A tryptophan on one of the target's helices marks this binding site, amid a hydrophobic patch with several arginines around it. The target is a SnoaL-like domain-containing protein from Alphaproteobacteria.

Target sequence: MNEAIRRRNAGTSRRSALLLPAALASAVTAATAEASPRRRLTLEDRAAIQDLFSAYLWAFDCSDVDGFLDLFTQDAILIGIGRRYETEAAMRDWFLNLLSTRDTAGDVWLHQAGQFRFDGDGSSCVVYAYATHFRLQPATRELGVRSLGYYVNECVKAEGAWKFRRFSINRWDNTTQPWKKPKPWEAPQVE

The starting design is a 64-residue minibinder: MTEAELRALDDEEFMRLFERLLKKNGGPGMFGFNIPDDDDEDDYSDEESAELLQEAMEVFASFF

Predicted structure:
Amino acid sequence: MNEAIRRRNAGTSRRSALLLPAALASAVTAATAEASPRRRLTLEDRAAIQDLFSAYLWAFDCSDVDGFLDLFTQDAILIGIGRRYETEAAMRDWFLNLLSTRDTAGDVWLHQAGQFRFDGDGSSCVVYAYATHFRLQPATRELGVRSLGYYVNECVKAEGAWKFRRFSINRWDNTTQPWKKPKPWEAPQVE
Amino acid sequence: MTEAELRALDDEEFMRLFERLLKKNGGPGMFGFNIPDDDDEDDYSDEESAELLQEAMEVFASFF
Repeated sequence: MNEAIRRRNAGTSRRSALLLPAALASAVTAATAEASPRRRLTLEDRAAIQDLFSAYLWAFDCSDVDGFLDLFTQDAILIGIGRRYETEAAMRDWFLNLLSTRDTAGDVWLHQAGQFRFDGDGSSCVVYAYATHFRLQPATRELGVRSLGYYVNECVKAEGAWKFRRFSINRWDNTTQPWKKPKPWEAPQVE
Repeated sequence: MTEAELRALDDEEFMRLFERLLKKNGGPGMFGFNIPDDDDEDDYSDEESAELLQEAMEVFASFF
């Protein structure tokens, strides 16, 4: 009889996570766990999710609306300033209108995200991160921080890729830890 | 109304004003908002409304 660990690994690779020498490595594929108990969020998942945030920030700052939209699930909702953008068309308009505002002002914008906190598993994860908007006005050479905010984003792994299912941009106000608040998408909509 | 006054509005007050300005100057489809009809007249002329919309667009963008 091999160890109980081998019996529990039927049907999947036994890479790493078994803590002992490399010969006991277990699989890194958490996204295929839909038919079993919840799989843990791996280091590889965390890296892929941070790449997802980076893709958003690059798409925004490089004016890539199609690259931006590709990061979202079909049922995604974007939330900002108490408003919901619940269709691809609404999210496209949100993005393009922000870029138009930037260009009309003659601004240069750059965004950063950081201080990531992950609360989830290999299929679904709520992610918290600081959101900072930097603004340069070339005509005056004024450079500064335009806003201090944070993301509360639900990320899901679908078809081998992490995508945003819920995306929220929130003001930072020195208040209670964001993970102790209701998620922005859990609030009732005003009719 | 000034930029400082716009920034002093709470989020709901600001978004209601912004949505009215969008409807008057560009209509709902321009920003993807679902802007309700508002039968109450505002105090802004067409020129004042367009100028205020530009200020409001800057304030809106500052959240993102």

All structures and outcomes here are computed, so each verdict rests on a modelled interface rather than a laboratory measurement.

The binder's C-terminal end covers the patch: its Phe60 rests on target Trp94 and Leu98, Ala61 on Thr101 and Trp109, and Phe64 among Gly80, Ile81, Trp94, Leu98 and Ile169. On the binder's second helix, Asp11 pairs with target Arg171, and Glu12 and Glu19 with target Arg83. Each round mutates the best design so far, called the template, and is compared with it.

Round 1 makes p.Gly29His in the loop between the binder's second and third helices, and predicted binding is essentially unchanged. Glycine only grazes target Asp93, and histidine does no more despite its added ring. The starting design remains the template.

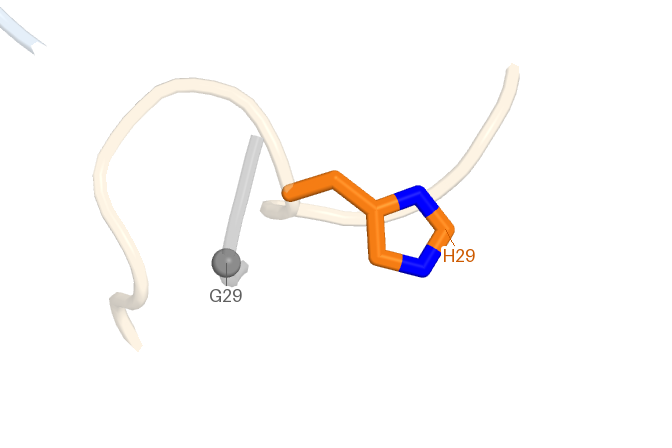
The p.Gly29His site, with the old residue gray and the new one orange; target residues are blue in close-ups, but none is near enough to appear here. Here and below, any dashes link polar atoms that lie close in one sampled model; only those that persist from model to model count as bonds in the text.

Round 2 introduces p.Phe60Tyr in the third helix, and predicted binding is improved. The ring still lies against target Trp94 and Leu98, while the residue gains hydrogen bonds to Tyr85 and Trp94. The likely benefit is that a hydroxyl satisfies nearby polar groups without sacrificing hydrophobic packing. Elsewhere, binder Arg7 gains hydrogen bonds with target Arg146 and Arg171, while binder Glu58 loses both its salt bridge to Arg146 and its closeness to the like-charged target Asp107. Tyr60 enters the template.

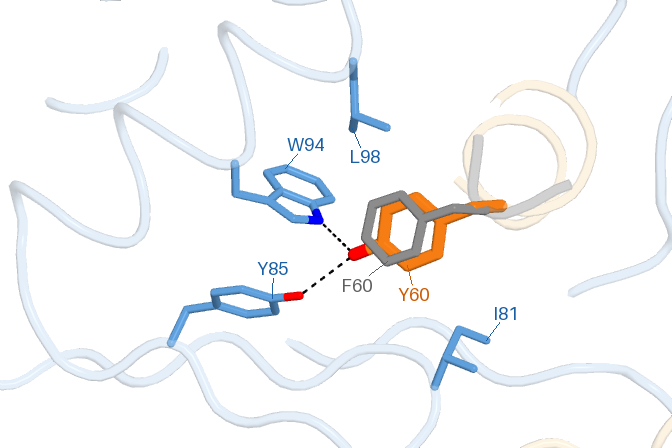
Binder p.Phe60Tyr beside target Ile81, Tyr85, Trp94 and Leu98.

Round 3 combines p.Phe31Tyr, p.Glu58Asp and p.Phe63Tyr, which together are expected to reduce affinity. Binder residue 31 trades a faint touch on target Tyr85 for packing against Asp93, Asp58 forms a salt bridge with target Arg146, and Tyr63 keeps phenylalanine's contacts with target Ile81 and Arg171. Binder Arg7 loses its hydrogen bonds, although new packing appears elsewhere. These mixed changes single out no culprit, and the set is dropped.

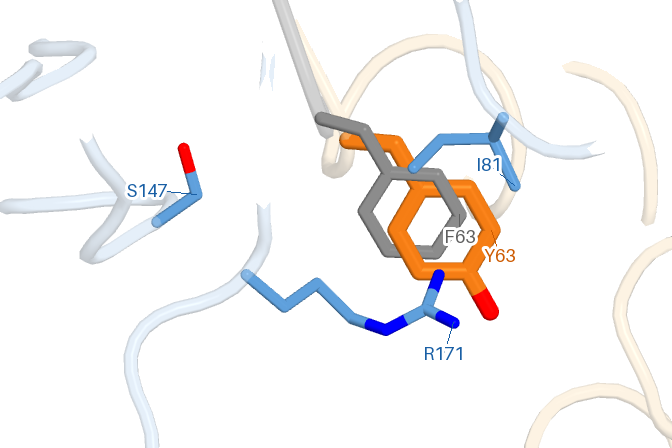
Binder p.Phe63Tyr with target Ile81, Ser147 and Arg171.

With p.Asp10Glu, p.Asp11Asn and p.Glu58Arg in round 4, predicted binding is greatly reduced. The variant cannot be placed reliably, so any explanation must come from the template. Asparagine removes the charge that binder Asp11 offers target Arg171, and Arg58 would bring a positive charge near target Arg146. Either could hurt on an arginine-rich surface, and none of the three mutations is kept.

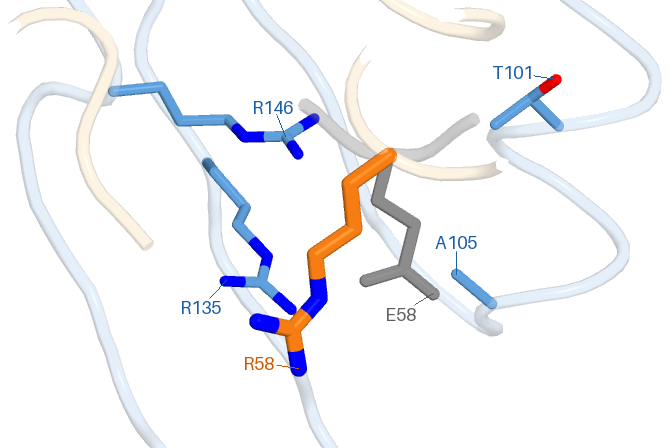
Binder p.Glu58Arg laid onto the template's pose, near target Thr101, Ala105, Arg135 and Arg146.

Round 5 pairs the loop mutations p.Phe31Tyr and p.Asn34Asp, leaving predicted binding about the same. Tyr31 now leans on target Asn97 and hydrogen-bonds to Thr101, while binder residue 34 has no lasting contact in either form. The hydrogen bonds of binder Arg7 disappear, perhaps offsetting the gain. The template stays as it is.

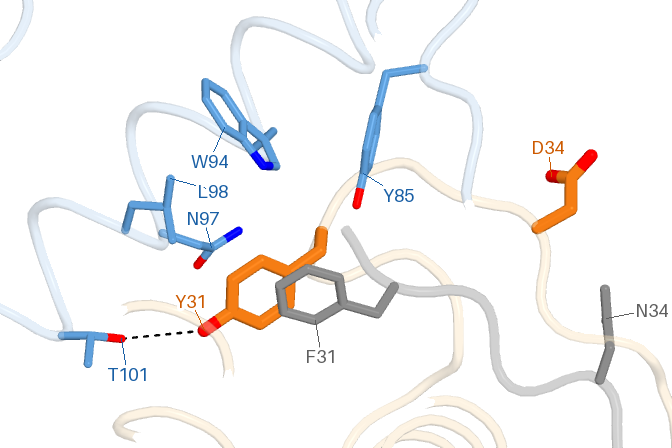
Binder p.Phe31Tyr and p.Asn34Asp with target Tyr85, Trp94, Asn97, Leu98 and Thr101.

In round 6, p.Phe31Tyr comes with p.Phe33Met, and predicted binding is reduced. Both loop residues, previously making little or no contact, form backbone hydrogen bonds with target Asp93. However, the binder shifts on the target and its Arg7 loses its hydrogen bonds. The new contacts may come at the price of a poorer overall fit, and the pair is discarded.

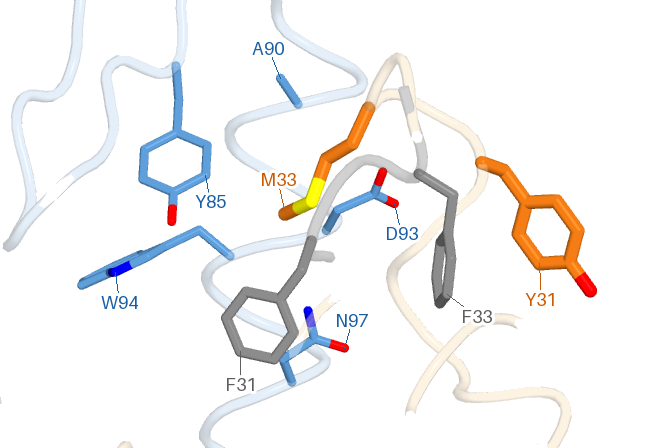
Binder p.Phe31Tyr and p.Phe33Met, with the old binder laid onto the new pose, near target Tyr85, Ala90, Asp93, Trp94 and Asn97.

Round 7 tests p.Glu58Asp alone, and expected affinity holds about level. Glutamate only brushes the target, whereas the shorter aspartate makes salt bridges with target Arg135 and Arg146. It also approaches target Asp107, so repulsion plausibly cancels the attraction. The template keeps Glu58.

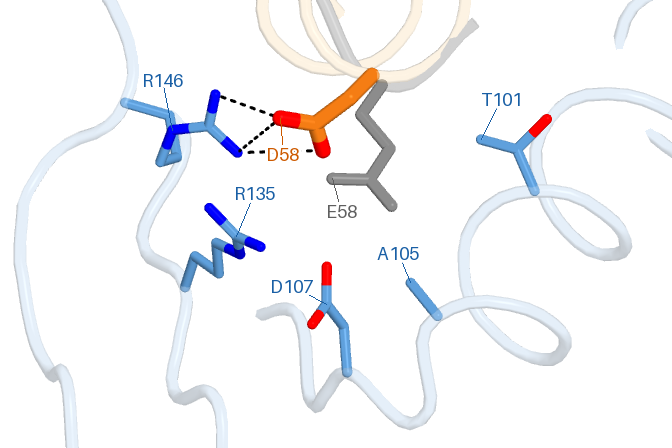
Binder p.Glu58Asp among target Thr101, Ala105, Asp107, Arg135 and Arg146.

Round 8 reverses a charge on the second helix with p.Glu12Lys, which is expected to reduce affinity sharply. The salt bridge to target Arg83 is gone, and the lysine lies against target Glu191 instead. Binder Arg7 also loses its hydrogen bonds. Because this is a single mutation, it is good evidence that position 12 matters, probably as an acidic partner for Arg83. Glu12 stays.

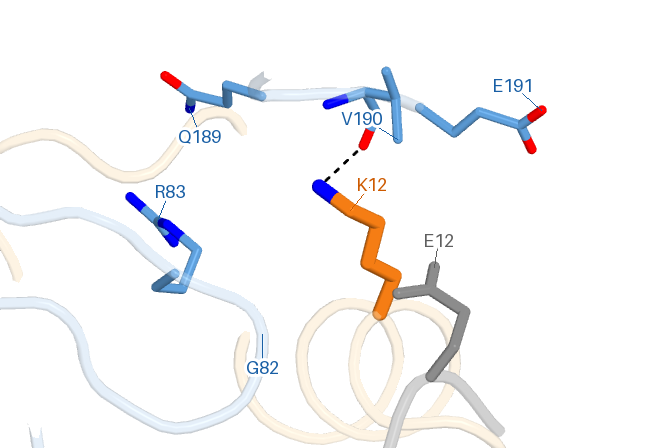
Binder p.Glu12Lys with target Gly82, Arg83, Gln189, Val190 and Glu191.

Round 9 brings together p.Glu12Tyr, p.Tyr60Thr and p.Ser62Asn, and predicted binding falls steeply. No dependable pose emerges. In the template, Glu12 pairs with target Arg83, Tyr60 spans target Tyr85, Trp94 and Leu98, and Ser62 fits against target Arg146 and Ser147. Removing a charge and an aromatic anchor while enlarging a small residue could damage all three spots, but their shares cannot be separated. The template is retained.

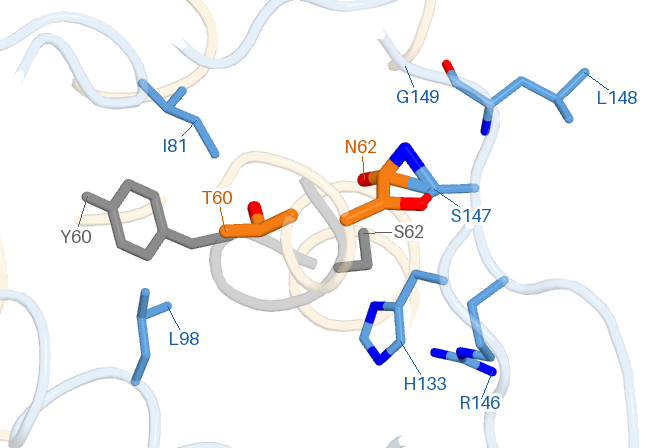
Binder p.Ser62Asn and p.Tyr60Thr with target residues including Ile81, Leu98, His133, Arg146 and Ser147.

Round 10 places p.Ala61Met in the third helix, and predicted binding is strongly reduced. Alanine's methyl group nestles against target Thr101 and Trp109, whereas the methionine variant has no trustworthy placement. The space is probably too tight for a long side chain, even a hydrophobic one. Ala61 remains.

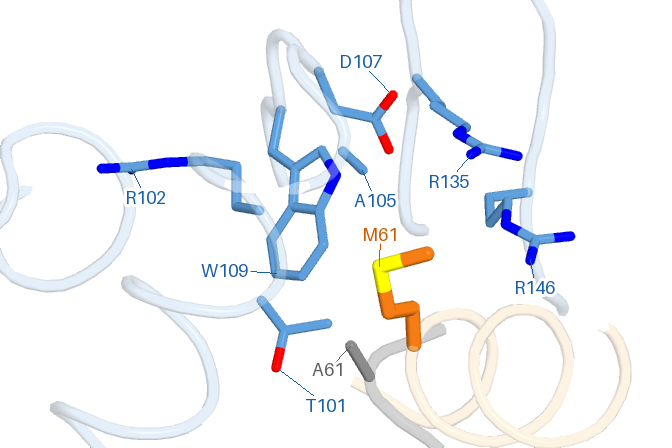
Binder p.Ala61Met with target residues including Thr101, Trp109, Arg135 and Arg146.

After p.Asn34Asp and p.Phe63Tyr in round 11, predicted binding is much as before. Binder residue 34 again finds no stable partner. Tyr63 preserves the packing against target Ile81 and Arg171 and adds a hydrogen bond to that arginine, showing that an extra bond need not yield a net gain. Neither mutation is adopted.

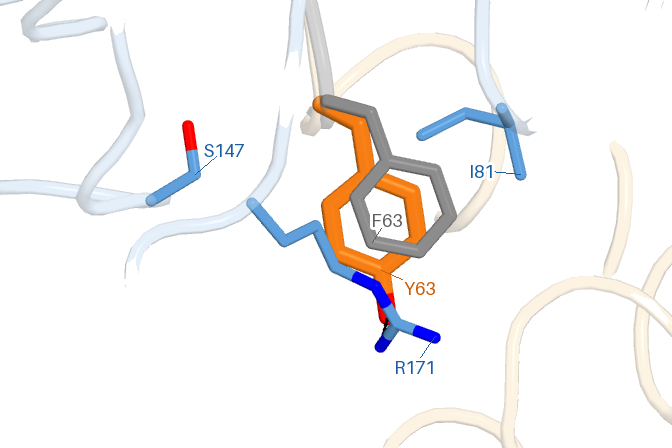
Binder p.Phe63Tyr near target Ile81, Ser147 and Arg171.

Round 12 applies p.Glu19Trp and p.Ala61Val, with a large drop in expected affinity. The modelled complex is too uncertain to read contacts from. Tryptophan cannot replace the salt bridge from binder Glu19 to target Arg83, and branched valine may crowd the space beside target Trp109. Crowding would agree with round 10, though either mutation could be responsible here. Both are set aside.

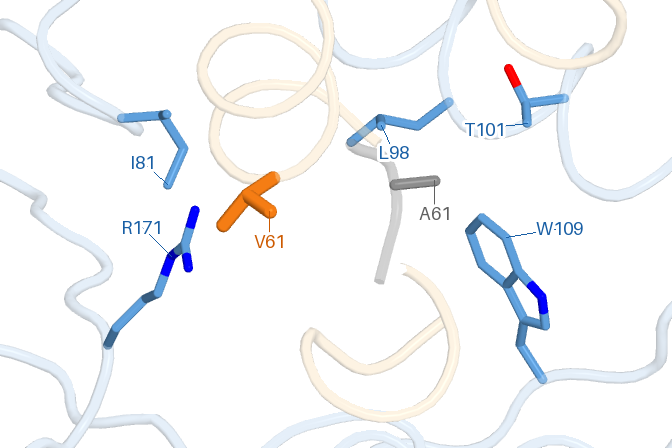
Binder p.Ala61Val laid onto the template's pose, with target Ile81, Leu98, Thr101, Trp109 and Arg171.

Round 13 makes p.Gln54Ile in the third helix, and predicted binding is reduced. Both side chains merely skim target Thr104, so the local contacts do not explain the result. The cost may be indirect, since binder Arg7 loses its hydrogen bonds and binder Glu58 moves near target Asp107, despite some new packing elsewhere. The template keeps Gln54.

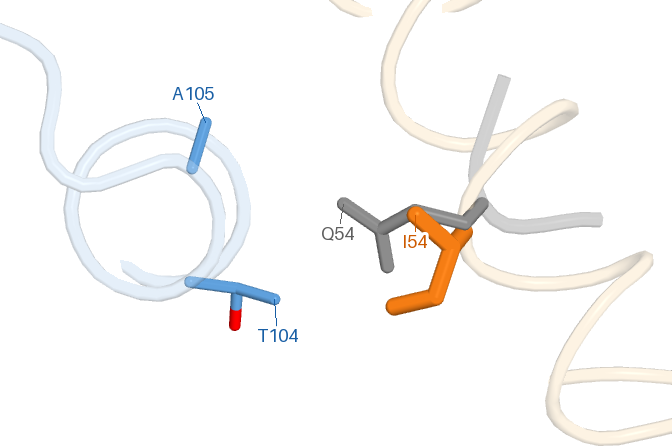
Binder p.Gln54Ile beside target Thr104 and Ala105.

Round 14 joins p.Phe33Met with p.Phe63Tyr, a pairing expected to enhance affinity. Flexible Met33 settles against target Tyr85, where phenylalanine had no persistent contact. Tyr63 again adds a hydrogen bond to target Arg171 while keeping its packing, and binder Phe31 gains a backbone hydrogen bond with target Asn97. Each mutation has appeared in other company without a gain, so the benefit may depend on the combination. Both enter the template.

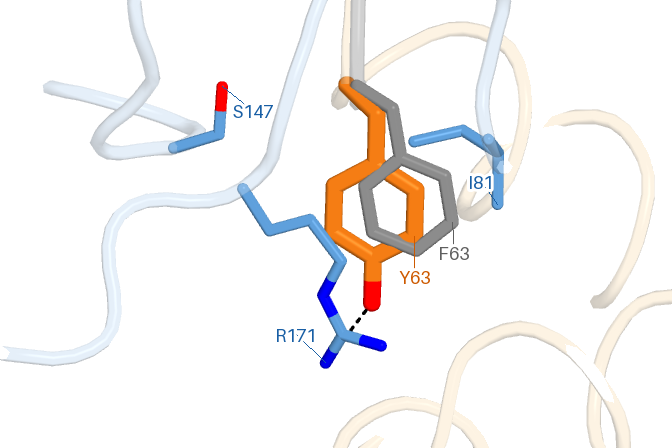
Binder p.Phe63Tyr alongside target Ile81, Ser147 and Arg171.

Round 15 combines p.Gly27Tyr, p.Phe31Tyr and p.Glu58Asp, and predicted binding is improved. Tyr31 keeps phenylalanine's contacts with target Asn97 and Leu98 and adds a hydrogen bond to Thr101. Asp58 exchanges a backbone hydrogen bond with target Arg146 for a salt bridge, though it sits near target Asp107. Binder Met30 gains packing against Asn97, while Met33 and Tyr60 stop packing against target Tyr85 and Trp94, respectively.

Binder residue 27 has no consistent contact before or after, but replacing glycine might restrict the loop's shape. The other two mutations were part of the unfavorable set in round 3, so context seems to matter, and none earns the credit alone. All three are carried forward.

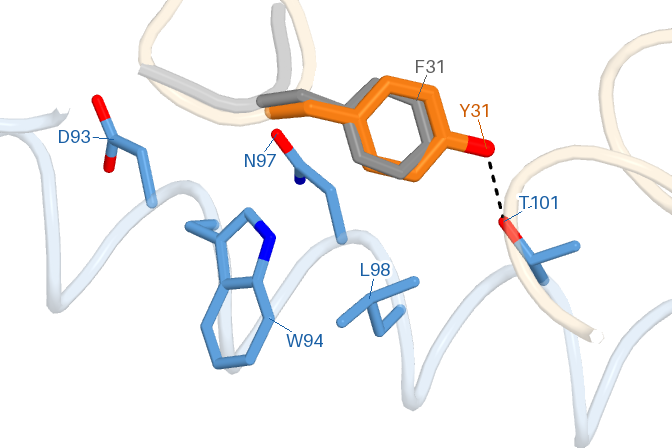
Binder p.Phe31Tyr with target Asp93, Trp94, Asn97, Leu98 and Thr101.

The round 15 design is the best overall, with a confidently modelled interface and predicted binding greatly improved over the start. It carries p.Gly27Tyr, p.Phe31Tyr, p.Phe33Met, p.Glu58Asp, p.Phe60Tyr and p.Phe63Tyr.

Final sequence: MTEAELRALDDEEFMRLFERLLKKNGYPGMYGMNIPDDDDEDDYSDEESAELLQEAMDVYASYF

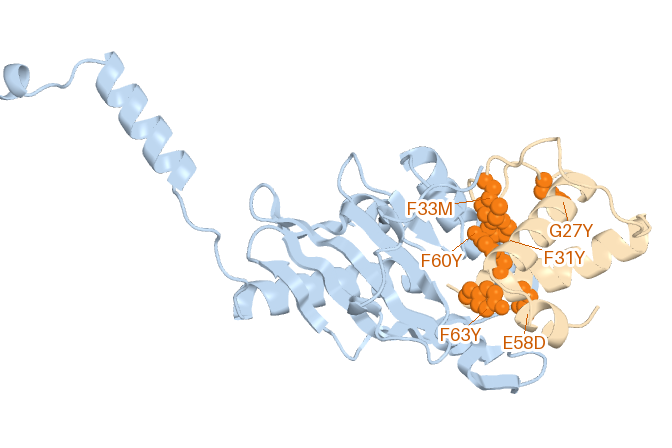
The whole final complex, with the target pale blue, the binder pale orange and the side chains that differ from the start as orange spheres.

Against this target, the predictions favor a binder with an aromatic C-terminal end on the hydrophobic patch. Tyrosine at binder position 60, bonded to target Tyr85 and Trp94, is the one gain traced to a single mutation. Phe64 packs broadly, although it is never varied, and Tyr63 suits the surface of target Ile81 and Arg171. Between these rings, alanine is favored at 61, and serine fits at 62.

Around the patch, the predictions favor acids at binder positions 11, 12 and 19, facing target Arg171 and Arg83, with the clearest evidence at 12. Either acid serves at 58, near target Arg146. In the binder's loop, Tyr31 reaching target Asn97 and Thr101 is favored only in combination with other mutations, as are Met33 and Tyr27. The changes to avoid are enlarging residue 61, stripping the ring from 60, and neutralizing or reversing the acids that face the target's arginines, since every variant that does any of these has much weaker predicted binding.